# Side-chain changes in an antibody Fv against a bacterial translation elongation factor-like protein

The target is a bacterial translation elongation factor-like protein: MMETKIGVIDDFFAKINVVAIKLEGDISVGDTIHIKGHTTDITLAVDSMQVEHQSVQSAKKGDSIGIKINERARKDDIVYKVT

Starting Fv, numbered sequentially along each chain: VH: QITLKESGPTLVKPTQTLTLTCTFSGFSRSKRLGETSWIRQPPGKALEWLALILWIGGKANNPSLKSRLTVTKDTSKNQVVLTMTNMDPVDTATYYCARTEESNAYGYWGQGTLVTVSS VL: DIQMTQSPSSLSTSVGDRVTITCRASQGIDDFLAWYQQKPGKAPKLLIYEADNLHSGVASRFSGSGSGTDFTFTISSLQPEDVATYFCQQTLRVPVTFGQGTKLEIK

Folding the sequences together gives this model.
């Protein structure tokens, strides 16, 4: 299992189960990501993502994206893409 | 300096539509992606949450008012807009916009605007 | 919906006294709880987030504790400027809900 850092968690919005991620690498719908931090260890498939309220199929370094998530993540947790 | 300010009419007649605008400034680029909520407080009563919008994407309305509420944003103006239809005297309240900071709690609040619904 | 119940609804005490206000959630909310202070004619001010974290710039005499359903807010030594209404809020789920408030006065 290979993991490449693709971003950092900016915020977790518990009320609607969304994480905001500042991307440092590319991501597409269908990718598997691993969010890891001191209290966080979550693996999920990217079923959908949003950039500025628009659903997108892919996003690139420098973008900020929102992804639905069912578990708590914390600011500064690291996001890896699993290949 | 982070600021939030509510603007809109202070007097509305029953059945009319209320439109309120929250204008924010002083947020860093990353913090502009956070959650903005509309919250009201009838005179002498508890706070009631109305709706939220994430700058990054996602919305939710209070289910008890769902069909009456629309929340939108204008990224070019740093604004969040609340529209509330079919106003009634029971909707008389101070309306606030508020934003999260480093948590799901509201660290930033506007000063509030009193909206009176009266014939 | 998650109901937030505060106790007491009002409290009158003396400068220097320890003040305790409790908040109960109708469902477990982990540590997703905030405490606010509100003075007449003003917007709420965030004091405590995630149950026990002091918000930046807030005096150290304010504190919070608890997890799950039972939460406590404490002022270790009441000051004259602390006269206000205090609210808890669950930050976990929509609809977002607040406690009814506790009005704090000085004798």
């Amino acid at each position: 299992m290979m993991e490449t850092k693709i971003g950092v968690i900016d915020d977790f919005f518990a009320k609607i189960n969304v994480v905001a991620i500042k991307l440092e690498g590319d991501i597409s719908v269908g990718d598997t990501i691993h969010i890891k931090g001191h209290t966080t260890d979550i693996t999920l498939a990217v079923d959908s993502m949003q950039v500025e309220h628009q659903s997108v199929q892919s996003a690139k370094k420098g973008d900020s994206i929102g992804i639905k998530i069912n578990e708590r993540a914390r600011k500064d947790d690291i996001v890896y893409k699993v290949t | 300096q982070i600021t939030l300010k509510e603007s809109g009419p202070t007097l509305v007649k029953p059945t009319q539509t209320l439109t309120l605008t929250c204008t924010f400034s002083g947020f860093s680029r990353s913090k502009r992606l956070g959650e903005t909520s509309w919250i009201r407080q009838p005179p002498g009563k508890a706070l009631e949450w109305l709706a939220l919008i994430l700058w990054i994407g996602g919305k939710a309305n209070n289910p008890s008012l769902k069909s009456r509420l629309t929340v939108t944003k204008d990224t070019s103006k740093n604004q969040v807009v609340l529209t509330m239809t079919n106003m009634d005297p029971v909707d008389t309240a101070t309306y606030y916009c508020a934003r999260t900071e480093e948590s799901n709690a509201y660290g930033y609040w506007g000063q509030g605007t009193l909206v009176t619904v009266s014939s | 919906d998650i109901q937030m119940t505060q106790s007491p609804s009002s409290l009158s005490t003396s400068v220097g006294d320890r003040v305790t206000i409790t908040c109960r959630a109708s469902q477990g909310i982990d540590d997703f709880l905030a405490w606010y202070q509100q003075k007449p004619g003003k917007a709420p001010k965030l004091l405590i987030y995630e149950a026990d974290n002091l918000h930046s710039g807030v005096a150290s005499r304010f504190s919070g504790s608890g997890s799950g359903t039972d939460f406590t807010f404490t002022i270790s030594s009441l000051q004259p400027e602390d006269v206000a209404t205090y609210f808890c809020q669950q930050t976990l789920r929509v609809p977002v809900t607040f406690g009814q408030g506790t009005k704090l006065e000085i004798k």

All structures here are modeled, and every effect on binding is an estimate that no experiment has tested.

## Step 1: VH T to E at position 100, VL F to Q at position 32

VH T100 grazes target F13 and K15, while VL F32 rests against target F12, A14 and R72. Relative to the starting design, the pair is predicted to be deleterious. Q32 keeps only a faint contact with R72, and E100 sits near the like-charged target D11. Lost packing and repulsion may both contribute.

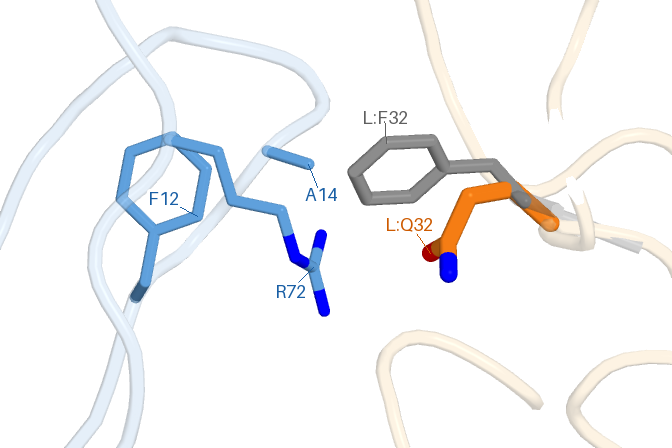
VL F to Q at position 32 beside target F12, A14 and R72, with the old side chain gray, the new orange and the target blue. Only one of the repeated predictions is pictured each time, with dashes for its possible hydrogen bonds; the text follows the consensus of the predictions, so the two can differ.

## Step 2: VH L to P at position 33, G to E at position 57

VH L33 skims target F13 and S64, and VH G57 skims target I16, Q50 and H53. Computed binding goes up, making this the best design so far. P33 lies against target F13 and A20, while E57 contacts and hydrogen-bonds to Q50. Either firmer contact could account for the gain.

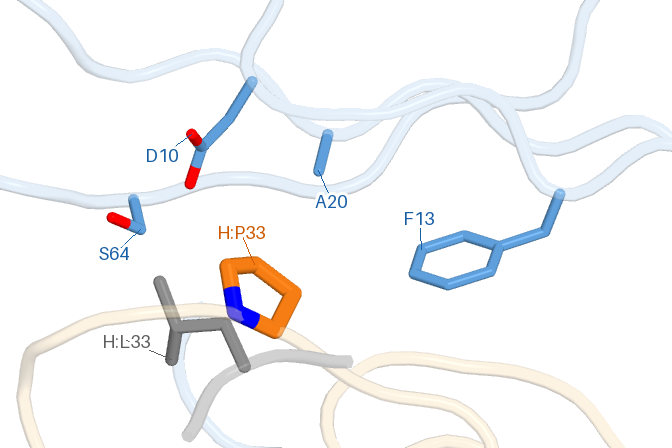
VH L to P at position 33, with target F13, A20 and S64.

## Step 3: VH E to F at position 57, VL F to Y at position 32

VH E57 hydrogen-bonds to target Q50, and VL F32 covers target F12, A14 and R72. The variant is a poorer predicted binder and is dropped. F57 meets target V18, Q50 and K68 without the hydrogen bond, while Y32 bonds to R72 but leaves F12. The new contacts apparently do not repay those lost.

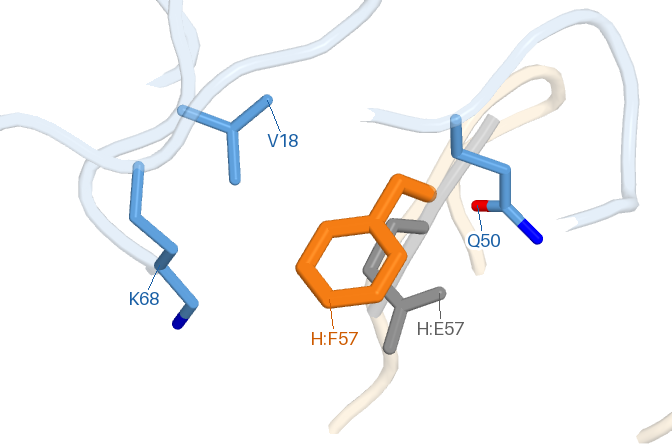
VH E to F at position 57, with target V18, Q50 and K68.

## Step 4: VH R to K at position 32, P to A at position 33

VH R32 just reaches target D10, and VH P33 sits on target F13 and A20. These changes are predicted to destabilize the complex. K32 has no consistent partner, and A33 only brushes target D10 and D11. Alanine may be too small to replace the proline ring.

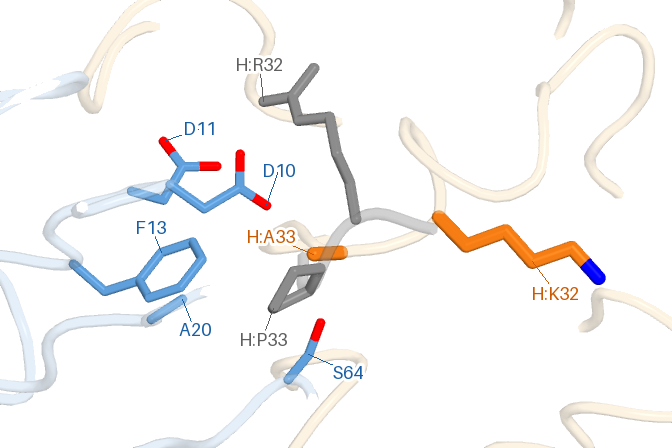
VH R to K at position 32 and P to A at position 33, with target D10, F13 and A20.

## Step 5: VH I to N at position 56, N to F at position 104

VH I56 contacts target V18 and G66, with a backbone hydrogen bond to target H53. VH N104 hydrogen-bonds to target F12, A14 and K15. Computed binding falls sharply, and the model finds no reliable pose. Possible causes are new polarity at a nonpolar contact and the inability of a phenyl ring to replace an amide's hydrogen bonds.

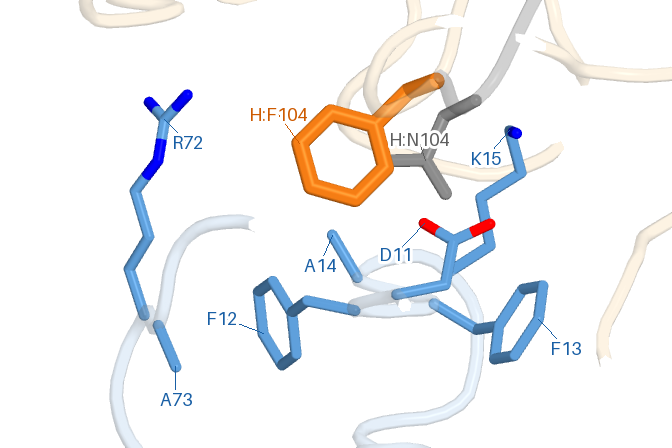
VH N to F at position 104, with target F12, A14 and K15.

## Step 6: VH P to W at position 33, VL T to Y at position 91

VH P33 contacts target F13 and A20, and VL T91 grazes target A14 and K15. The result is a much poorer predicted binder. Y91 settles against K15, and W33 reaches target S64 and I65 but leaves F13. Despite new VL salt bridges to target R74, VH L52, L54 and N104 lose contacts, suggesting that added bulk disturbs the fit.

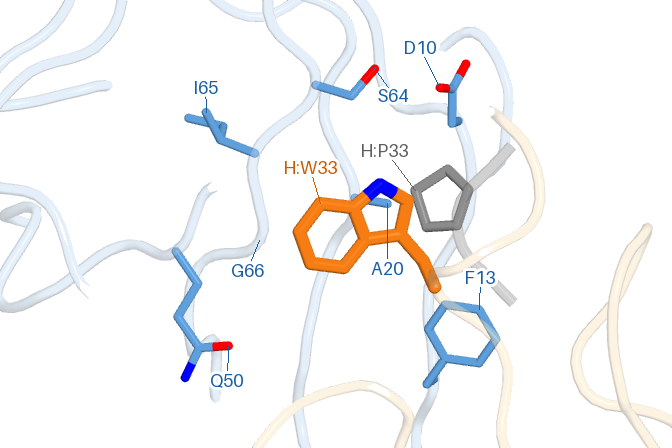
VH P to W at position 33, with target F13, A20, S64 and I65.

## Step 7: VH K to T at position 31, VL R to S at position 93

VH K31 has no lasting target contact, and VL R93 brushes target K15. The pair is predicted to be beneficial and is carried forward. T31 lightly touches target E52, and S93 still brushes K15. The gain may be indirect, since VH W55 now lies against the hydrophobic target residues F13, V18 and A20.

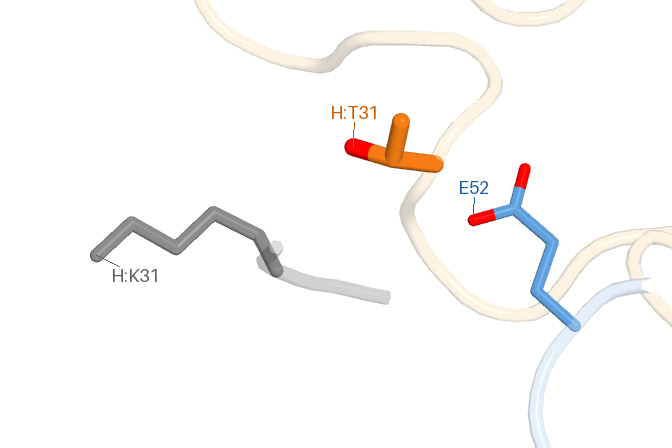
VH K to T at position 31 near target E52, with the old binder laid onto the new pose.

## Step 8: VH T to N at position 31, G to R at position 34

VH T31 and G34 make marginal contact with target E52 and F13, respectively. Replacing them is predicted to be strongly deleterious. No dependable pose emerges, so crowding by arginine in a glycine's place is only a conjecture.

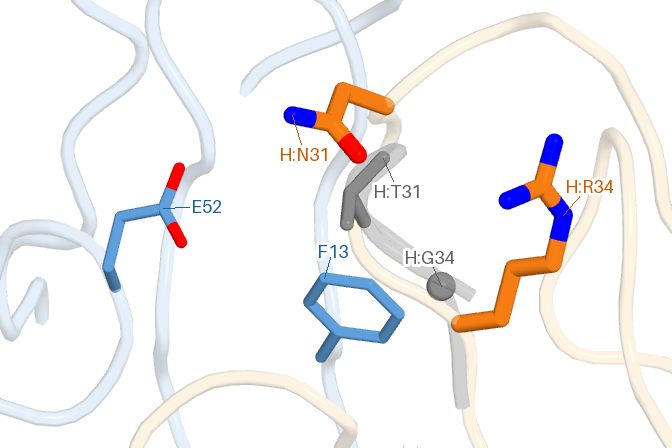
VH T to N at position 31 and G to R at position 34, with target F13 and E52.

## Step 9: VH P to M at position 33, A to V at position 60

In the best design so far, VH P33 rests on target F13, A20 and S64, and VH A60 skims target I16. Computed binding drops steeply. V60 remains peripheral, while M33 loses F13, and VH E35, L52 and L54 also lose packing. Proline's rigidity may help hold this surface in place.

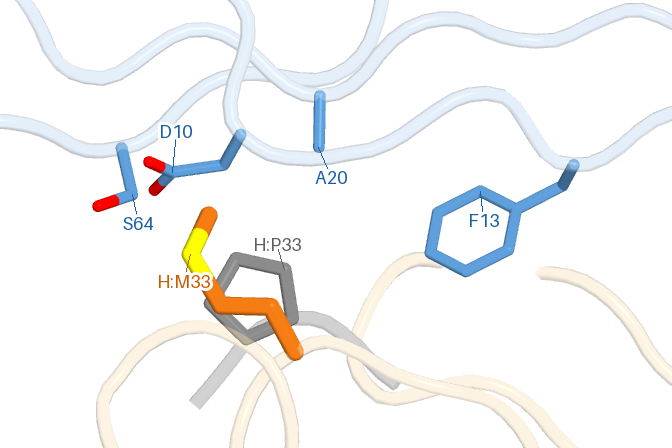
VH P to M at position 33, with target F13, A20 and S64.

## Step 10: VH T to M at position 100, VL S to Y at position 93

VH T100 lightly touches target F13, as VL S93 does target K15. The changes are predicted to destabilize the complex greatly. M100 only grazes F13 and K15, and Y93 finds no stable partner. The larger side chains may unsettle other residues, as VH E35 loses its packing against K15 and VH W55 leaves target V18.

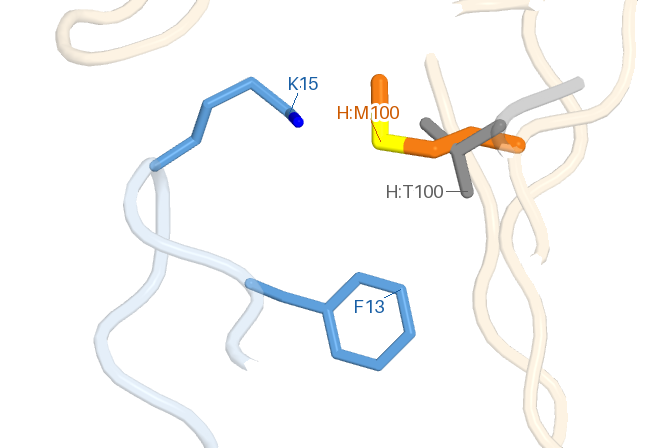
VH T to M at position 100, with target F13 and K15.

## Step 11: VH G to R at position 34, W to L at position 55

VH G34 borders target F13, while VH W55 spans target F13, V18, A20 and G66. This variant is a far poorer predicted binder and cannot be placed with confidence. Leucine offers less hydrophobic surface, but R34, shared with step 8, could also be responsible.

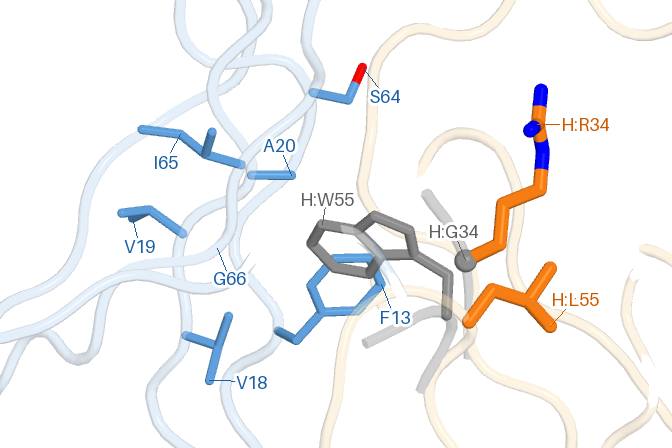
VH G to R at position 34 and W to L at position 55, laid onto the earlier pose near target F13, V18 and A20.

## Step 12: VH E to D at position 101, Y to H at position 106

VH E101 just reaches target D11, and VH Y106 just reaches target K15. The pair is predicted to be highly deleterious. D101 keeps its faint contact, H106 has no steady one, and VH T75 and N104 lose contacts with target H53 and A14. These modest differences do not explain so large an effect.

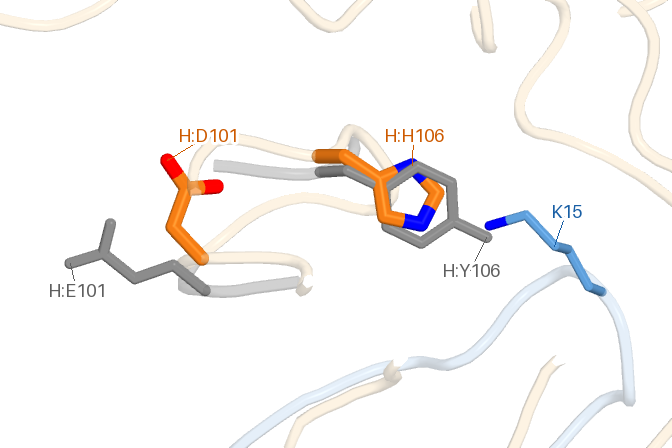
VH E to D at position 101 and Y to H at position 106, with target K15.

## Step 13: VH R to I at position 29, E to Y at position 102

VH R29 has no persistent target contact, and VH E102 grazes target D11. The changes are predicted to stabilize the complex, and both are kept. Neither new residue adds a contact. Removing a negative charge near D11 may help, though the contacts offer no clear explanation.

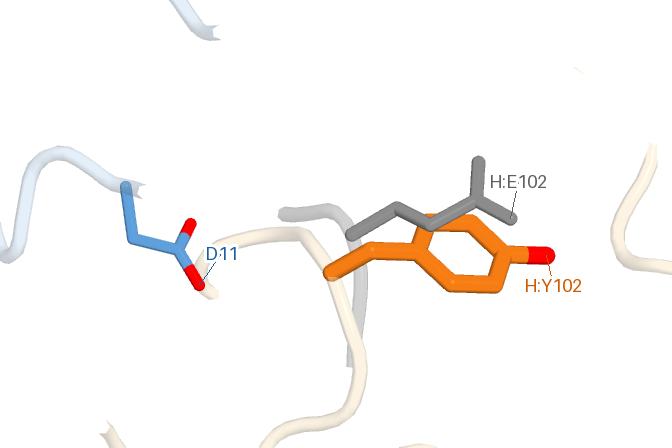
VH E to Y at position 102, with target D11.

## Step 14: VH P to Y at position 33, VL V to A at position 94

VH P33 lies on target F13 and A20, and VL V94 on target K15. Computed binding goes down. Y33 keeps both partners and adds target D10 and D11, whereas A94 scarcely reaches K15. Losing proline's rigidity or valine's packing may outweigh the added contact.

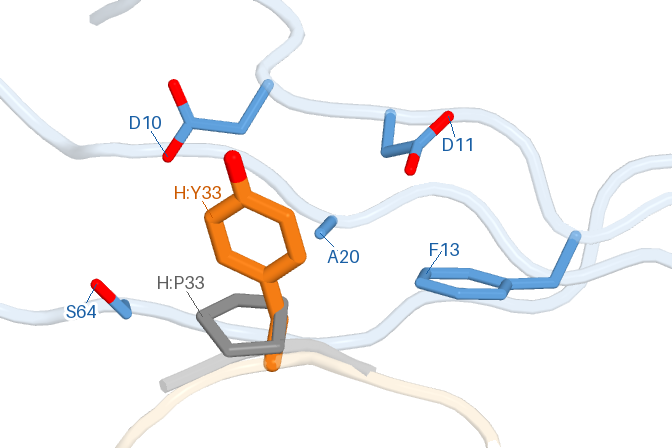
VH P to Y at position 33, with target D10, D11, F13 and A20.

## Step 15: VH T to Y at position 31, VL T to Q at position 91

VH T31 now rests against target E52, and VL T91 skims target A14 and K15. A much poorer predicted binder results. Both new residues keep the same partners, and VH N104 gains a hydrogen bond to K15. VH P33 loses target F13, which may explain part of the decline.

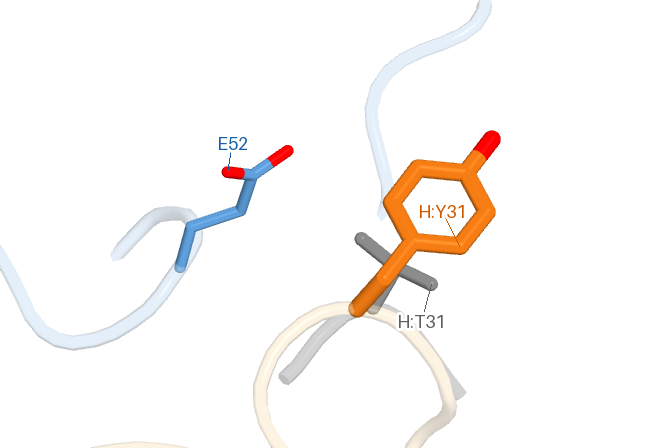
VH T to Y at position 31, with target E52.

## Step 16: VH I to R at position 56, VL V to W at position 94

VH I56 contacts target Q50, E52 and G66, and VL V94 contacts target K15. The pair is predicted to destabilize the complex severely, and no trustworthy pose is found. Either larger side chain might overfill a close-fitting site.

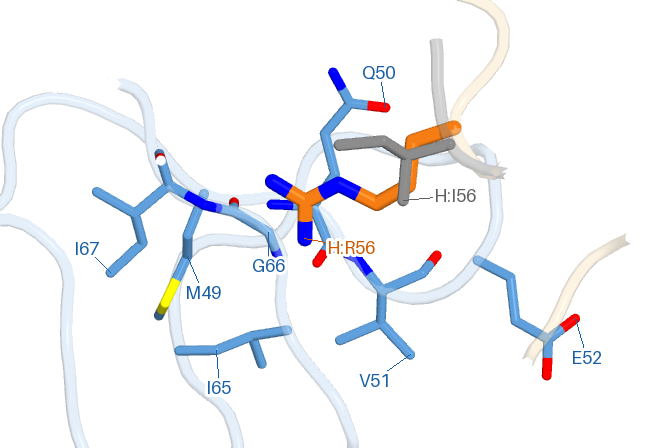
VH I to R at position 56, laid onto the earlier pose near target Q50, E52 and G66.

## The final design

The best design overall combines the changes from steps 2, 7 and 13 and is a far better predicted binder than the start, with a confidently modeled interface.

Final sequence: VH: QITLKESGPTLVKPTQTLTLTCTFSGFSISTRPGETSWIRQPPGKALEWLALILWIEGKANNPSLKSRLTVTKDTSKNQVVLTMTNMDPVDTATYYCARTEYSNAYGYWGQGTLVTVSS VL: DIQMTQSPSSLSTSVGDRVTITCRASQGIDDFLAWYQQKPGKAPKLLIYEADNLHSGVASRFSGSGSGTDFTFTISSLQPEDVATYFCQQTLSVPVTFGQGTKLEIK

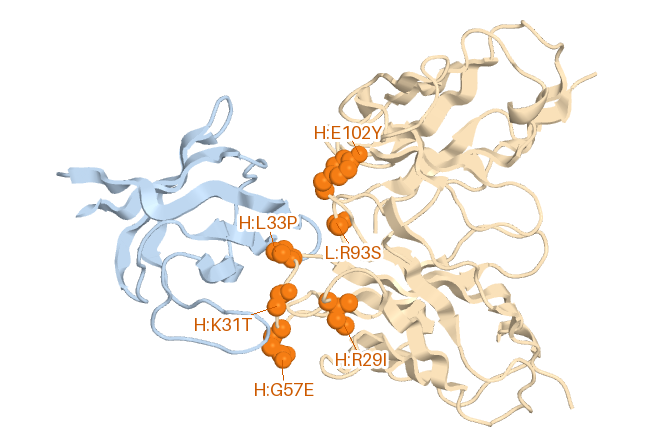
The final complex, with the target pale blue, the binder pale orange and side chains that differ from the start as orange spheres.

## What this target wants from a binder

The predictions favor hydrophobic cover for target F13, I16, V18 and A20, supplied by a compact proline at VH 33, leucines at VH 52 and 54, and tryptophan at VH 55. Nearby, the small T31, aliphatic I56 and polar E57 of VH meet the target loop around Q50, E52 and H53.

Charged target residues take acidic partners and nonpolar support. Target K15 forms a salt bridge with VH E35 and lies against VL V94 and V96, while target R72 pairs with VL D30 and D31 beside the aromatic VL F32. The amide of VH N104 hydrogen-bonds to the target backbone at F12 and A14.

The predictions disfavor replacing VH P33, placing arginine at VH 34, making VH 56 polar or charged, and enlarging VH T100 or VL T91. Added negative charge near target D11 also appears unfavorable. Because every step makes two changes, each single-position preference remains an inference.